Q: What is the starting design, and how does it sit on the target?

A: It is a nanobody against a YCII-related domain-containing protein from Actinomycetes. Nothing here has been made or tested; all structures and binding effects are computed.

Target: MAFFAVNYTYDPAKDVEAVRPRHREFLRGLAERGVLRASGPFPGLEPQRALLIFEADSAEEVATLLDQDPMHTEDILKVREILEWNPVIGIFAV

Starting nanobody: EVQLLESGGGLVQPGGSLRLSCAASGRTSSIGAMGWFRQAPGKGREFVATILWSRGNTYYGDSVKGRFTISRDNSKNTAYLQMNSLRAEDTAVYYCAAQPSWYLSRDLESFFPYWGQGTQVTVSS

Modelled complex:
Amino acid sequence: MAFFAVNYTYDPAKDVEAVRPRHREFLRGLAERGVLRASGPFPGLEPQRALLIFEADSAEEVATLLDQDPMHTEDILKVREILEWNPVIGIFAV
Amino acid sequence: EVQLLESGGGLVQPGGSLRLSCAASGRTSSIGAMGWFRQAPGKGREFVATILWSRGNTYYGDSVKGRFTISRDNSKNTAYLQMNSLRAEDTAVYYCAAQPSWYLSRDLESFFPYWGQGTQVTVSS
């Protein structure tokens, strides 16, 4: 198990708001499973961006889960980046 | 680590067709997108087409749109480029490239870390 930071950059040509309710429902399901630890948008950025924090076995597992995200399946994302993250200070630190 | 191997290049007359294949091996579960680039003698590398591995969404360069079709077969870890209505200006070495699932970008500045060795396509009357 490790932590992963996921950075989304939304495509400004796409209707993010039309997809956002289904995206949030999907993420709530992942949070109930314990794999999604935190998620939220970066207020005020253009293009719009979001951060997701996962606890999972690998970046490939995170990518496999997020391939089912409506933001991915509806082609909303311009960039999706998944980076292993080592929380050494704060509420995620062990 | 992903290795890419192109095949299907060759000599064809103008107006003809070719189908390129790109087989991926190694850590293929990490593939998030595959695509094709080409380079004519004395010119820079030009984007041709890309396909998202999970959903099959496709993107094309303006010079090939309507004539070329990219597809994939996830079970064989293979991408295909169907090239129709070929012209002399399509003569180039065609390279297969891939993005990992942990970094997908449609930005024009995107980086493809995995490349094949290239296959020659020659369109000559």

Numbering runs sequentially along each chain, without an antibody scheme. The binder's CDR3 lies along a target strand, where Ser101 and Leu104 hydrogen-bond to Arg80, Trp102 to Ile82, and Arg106 to Lys78. Arg106 also forms salt bridges with the target's Asp11 and Asp75. CDR2 meets target residues Asp67, His72, Thr73 and Asp75, while Arg27 of CDR1 pairs with the target's Glu60. This design is the initial reference.

Q: What do R27Q and S101A do together?

A: The calculation disfavors them and cannot place the binder reliably. Glutamine lacks the charge for Arg27's salt bridge to Glu60, and alanine removes a hydroxyl from CDR3. Either could matter.

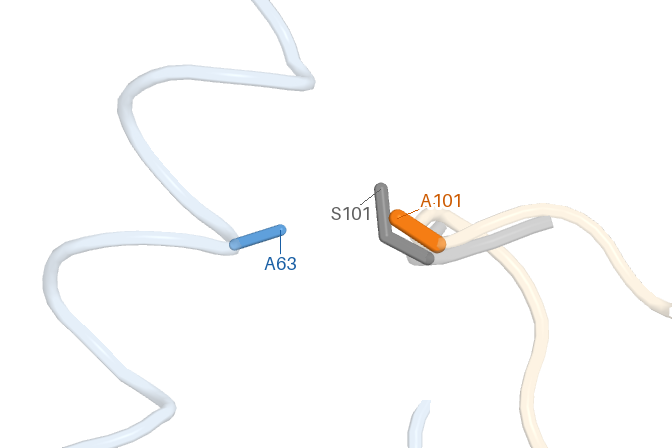
S101A near target Ala63, with the old side chain gray, the new one orange and target residues blue. These views use one predicted model apiece and draw its polar contacts as dashes; a bond that most other predictions lack is treated as absent in the text.

Q: And L52M, in CDR2?

A: It is predicted to be neutral. Leu52 only grazes the target's Asp75, and methionine finds no lasting partner. The binder's Arg55 and Tyr103 gain contacts with His72 and Val79, to no net benefit, so the reference stays.

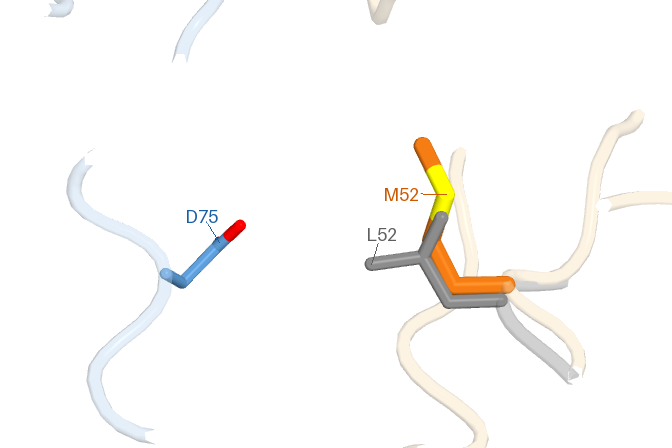
L52M beside target Asp75.

Q: How does L104F, in CDR3, fare?

A: It is predicted to be deleterious, with an uncertain pose. Leu104 pairs its backbone with the target's Arg80, and a rigid ring may be hard to fit beside that pairing.

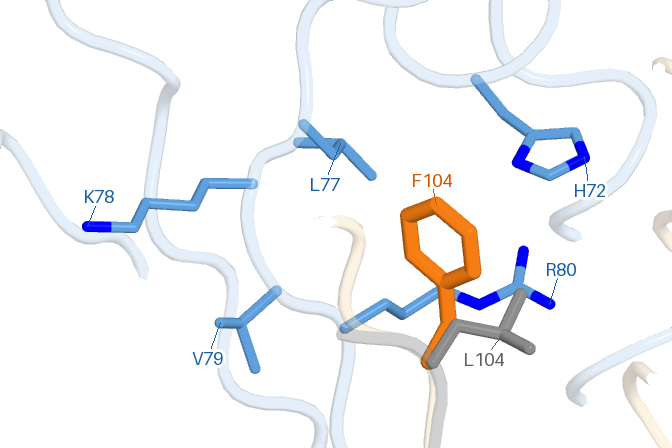
L104F with target His72 and Leu77 through Arg80.

Q: What about L52F with S105N?

A: This pair is disfavored. Both original residues lie at the fringe, Leu52 by Asp75 and Ser105 by Lys78 and Val79. Larger side chains might crowd these edges, but no dependable pose shows it.

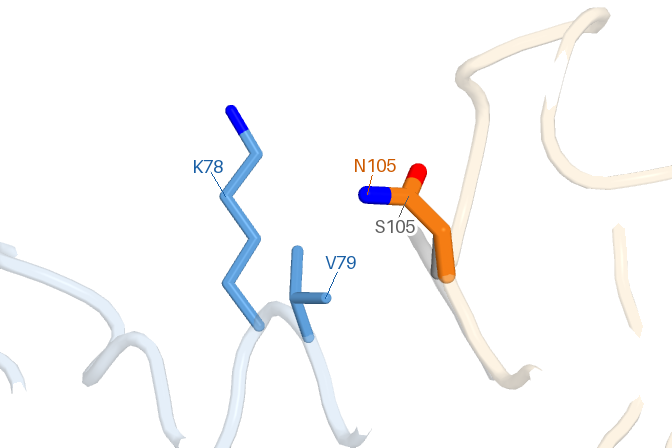
S105N beside target Lys78 and Val79.

Q: What happens with L104K?

A: The prediction is deleterious, and the placement doubtful. Lysine would bring a positive charge near the target's Arg80 and give up leucine's compact hydrophobic shape.

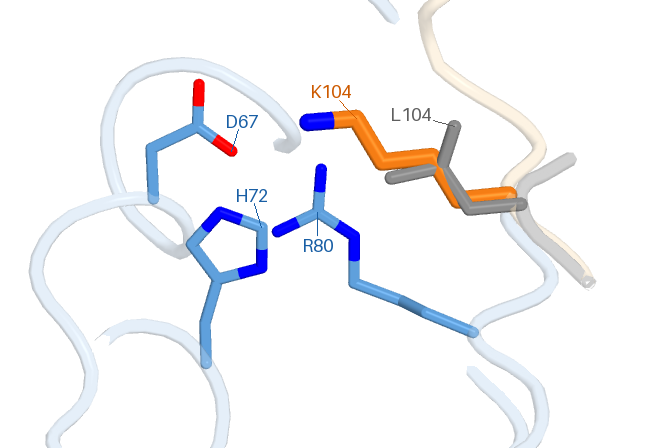
L104K with target Asp67, His72 and Arg80.

Q: And R106Y?

A: The calculation disfavors it and settles on no clear complex. Tyrosine cannot replace Arg106's salt bridges to Asp11 and Asp75, which probably anchor this part of CDR3.

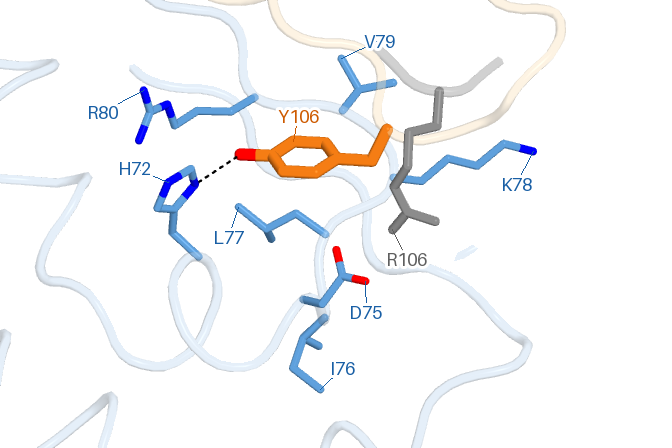
R106Y with target His72 and Asp75 through Arg80.

Q: How about L104Y?

A: It is disfavored, again without a trustworthy pose. Like phenylalanine, tyrosine may be too bulky where the binder's backbone meets Arg80.

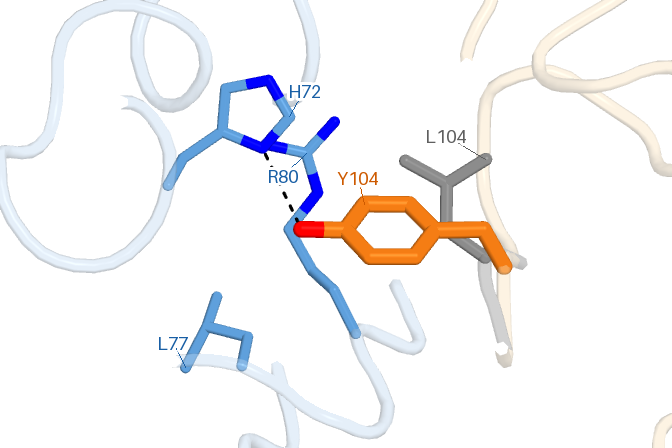
L104Y with target His72, Leu77 and Arg80.

Q: What comes of W102K with L104Q?

A: They are predicted to be deleterious, and the binding mode is unresolved. Trp102 rests against the target's Glu60 and Ile82. Both mutations make hydrophobic strand-pairing residues polar, though their effects cannot be separated.

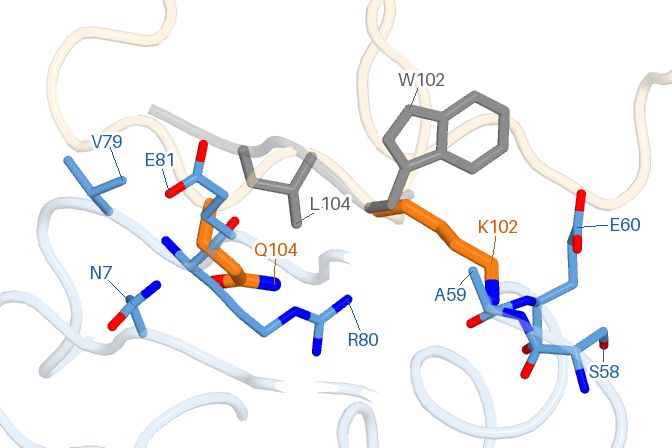
W102K and L104Q laid onto the reference pose, with target Asn7, Ser58 through Glu60 and Val79 through Glu81.

Q: And S105V with D107W?

A: The calculation disfavors this design. Ser105 and Asp107 only brush the target around Lys78. Added bulk, or losing an acid near that lysine, could be responsible, but the pose is too uncertain to say.

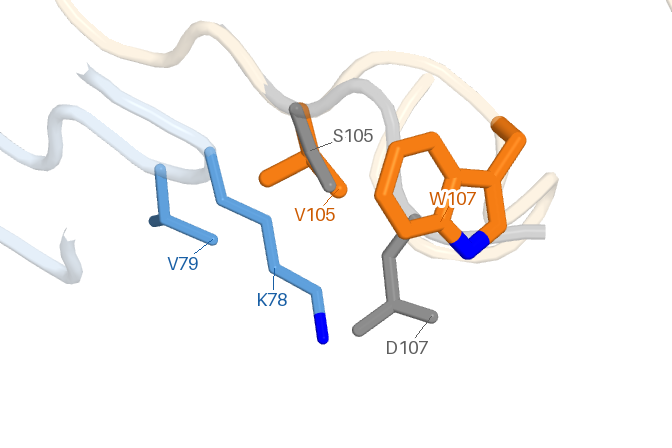
S105V and D107W beside target Lys78 and Val79.

Q: What is predicted for R27M with L104S?

A: A deleterious effect, with no reliable placement. Methionine cannot form the salt bridge to Glu60, and serine strips away most of Leu104's hydrophobic side chain. Neither can be singled out.

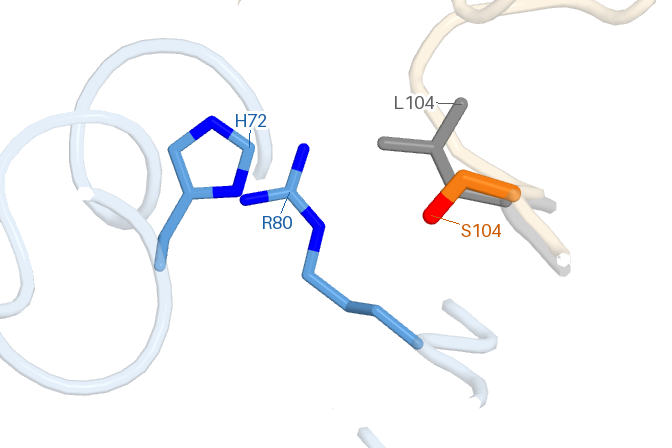
L104S with target His72 and Arg80.

Q: How do P100L and S101P fare in CDR3?

A: They are predicted to be beneficial and enter the reference. Position 100 has no persistent target contact either way, and Pro101 keeps the backbone hydrogen bond to Arg80. The binder's Tyr103 now reaches Leu83, Phe111 meets Val79, and Arg106 bonds to Asp75's backbone, while Ser54 loses its bond to His72. Moving the proline may set the loop in a better shape.

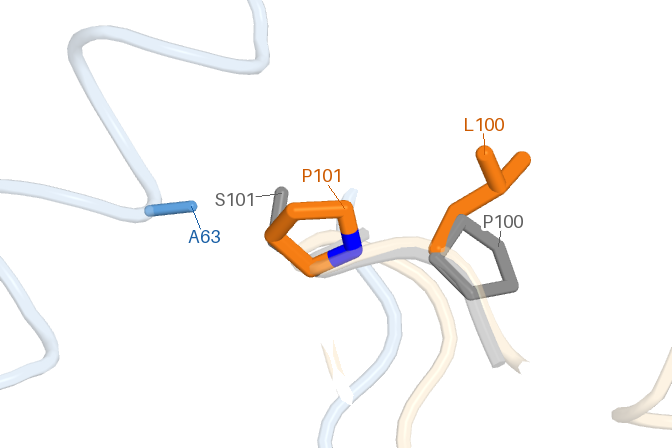
S101P and P100L near target Ala63.

Q: What does Y103G do?

A: The calculation favors it, so it is carried forward. Tyr103 lies against the target's Glu81 and Leu83, whereas glycine just skims Arg80, and Arg106 gains contact with Lys78. The lost contacts do not explain the gain; glycine's flexibility may help the loop settle.

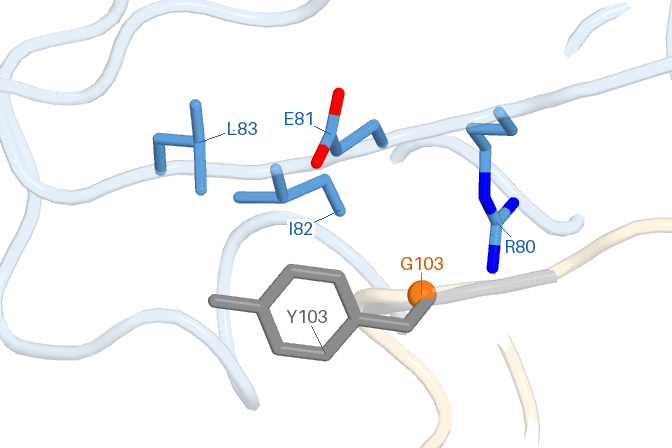
Y103G with target Arg80 through Leu83.

Q: And R55G with S105G?

A: This design is favored and becomes the reference. Arg55 gives up contact with Thr73 and a hydrogen bond to Asp67's backbone, while position 105 stays marginal. The binder's Ser54, Asn57 and Leu104 now nestle against Asp67, Asp75 and Arg80 respectively, although Arg106 loses its backbone pairing with Lys78. The loops may be seating more closely.

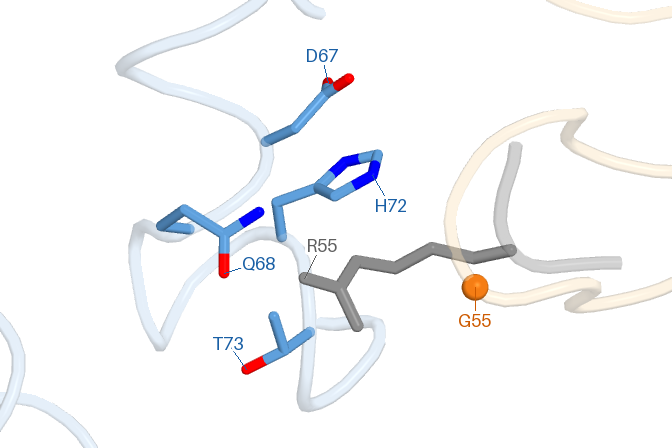
R55G with target Asp67, Gln68, His72 and Thr73.

Q: What if G55R restores that arginine alone?

A: It is strongly disfavored. Arginine touches Thr73 again, but the binder shifts, losing the close fit of Ser54 against Asp67 and Leu104 against Arg80. This isolates Gly55 as valuable in this background, perhaps because it leaves room or permits a tight turn.

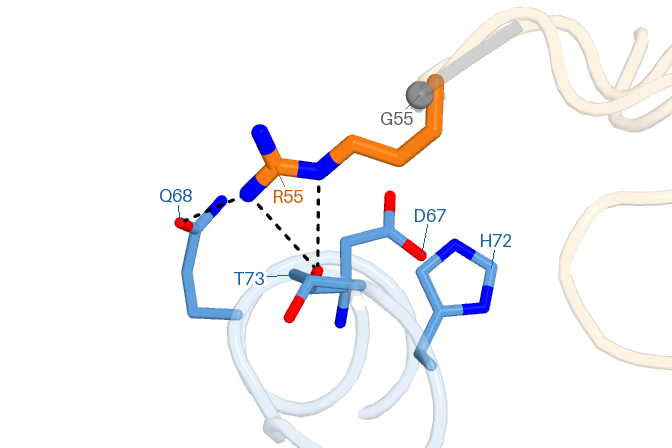
G55R with target Asp67, Gln68, His72 and Thr73.

Q: How about L108K, in CDR3?

A: It is predicted to be beneficial and joins the reference. Leu108 only grazes the target's Val79, and lysine has no regular partner, so contacts offer no explanation. A charged residue may simply suit an exposed position.

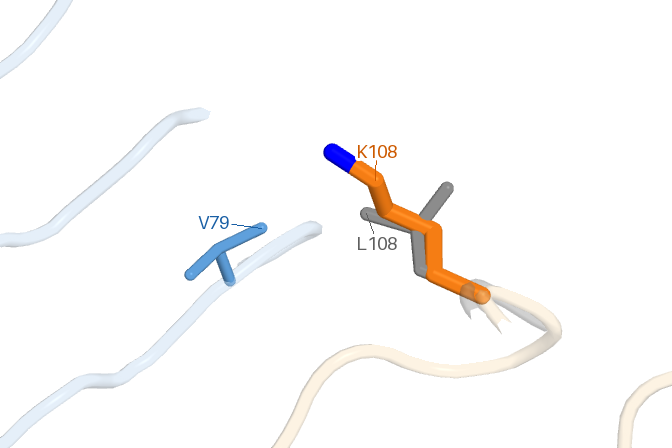
L108K near target Val79.

Q: What do W102M and F111L do?

A: The calculation finds them strongly deleterious. Met102 keeps the backbone pairing and the contacts with Glu60 and Ile82, but misses Ala59, which Trp102 reaches. Leu111 meets Glu81 instead of Val79. Ser54 also loses its hold on Asp67 and His72, and Leu104 its packing against Arg80. Smaller side chains may brace the interface less well, though each mutation's share is unknown.

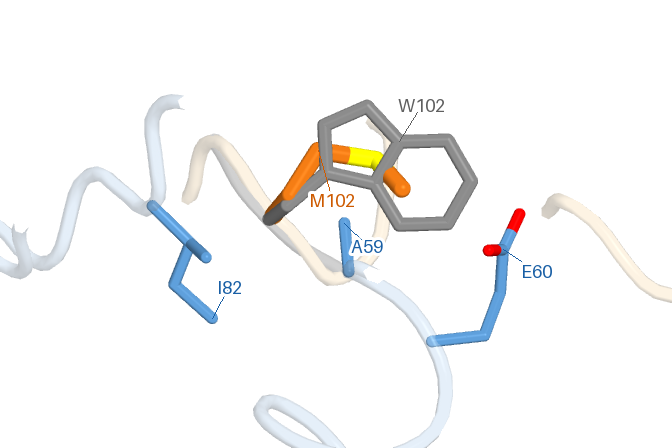
W102M with target Ala59, Glu60 and Ile82.

Q: And R27Y with W102F?

A: They are heavily disfavored, and no convincing pose emerges. Tyrosine forfeits the salt bridge to Glu60, and phenylalanine offers Ala59, Glu60 and Ile82 a smaller ring. Either loss could dominate.

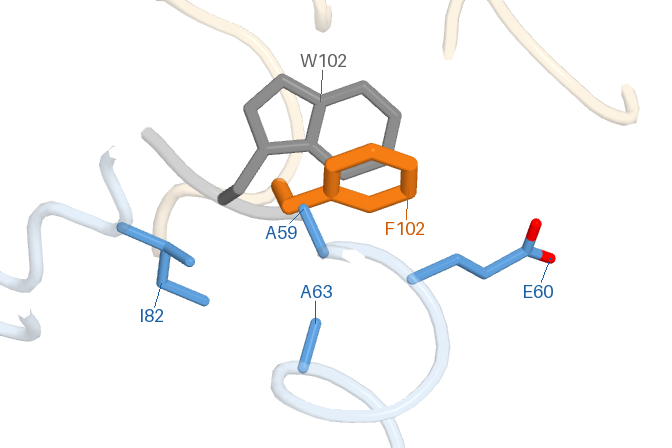
W102F with target Ala59, Glu60, Ala63 and Ile82.

Q: Which design comes out best overall?

A: The one carrying R55G, P100L, S101P, Y103G, S105G and L108K. The calculation favors it over the start by a wide margin and models its interface confidently.

Final nanobody: EVQLLESGGGLVQPGGSLRLSCAASGRTSSIGAMGWFRQAPGKGREFVATILWSGGNTYYGDSVKGRFTISRDNSKNTAYLQMNSLRAEDTAVYYCAAQLPWGLGRDKESFFPYWGQGTQVTVSS

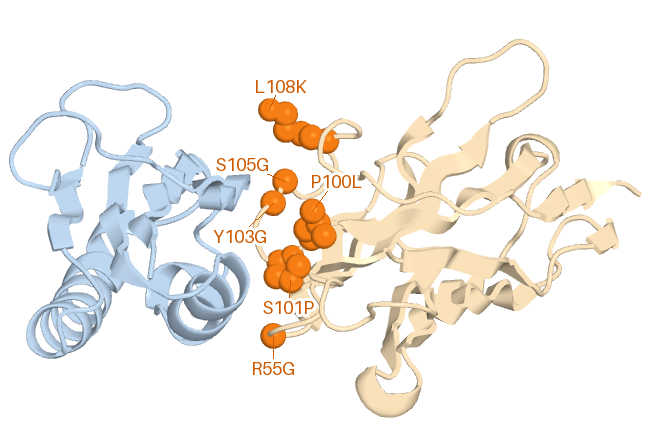
The final complex, with the target pale blue, the binder pale orange and side chains that differ from the start as orange spheres.

Q: What does this target want from a binder?

A: The predictions favor a CDR3 that pairs its backbone with the target's Arg80 and Ile82, with leucine at binder position 104 and a positively charged Arg106 reaching Asp11 and Asp75. The best design also keeps Trp102 over Ala59, Glu60 and Ile82, Phe111 against Val79, and Arg27 paired with Glu60, although these three change only alongside other mutations. In CDR2, small polar Ser54 meets Asp67 and His72, while Asn57 and Tyr59 engage Asp75.

Around these anchors, the calculation prefers glycine at 55 and 103, lysine at 108, and Leu100 with Pro101 as a pair; Gly105's own contribution is unclear. It disfavors aromatic rings or lysine at 104, tyrosine at 106, arginine at 55, and combinations that shrink Trp102 or remove Arg27's charge. The predicted gains seem to come from letting the loops seat well, even when a side chain gives up contacts of its own.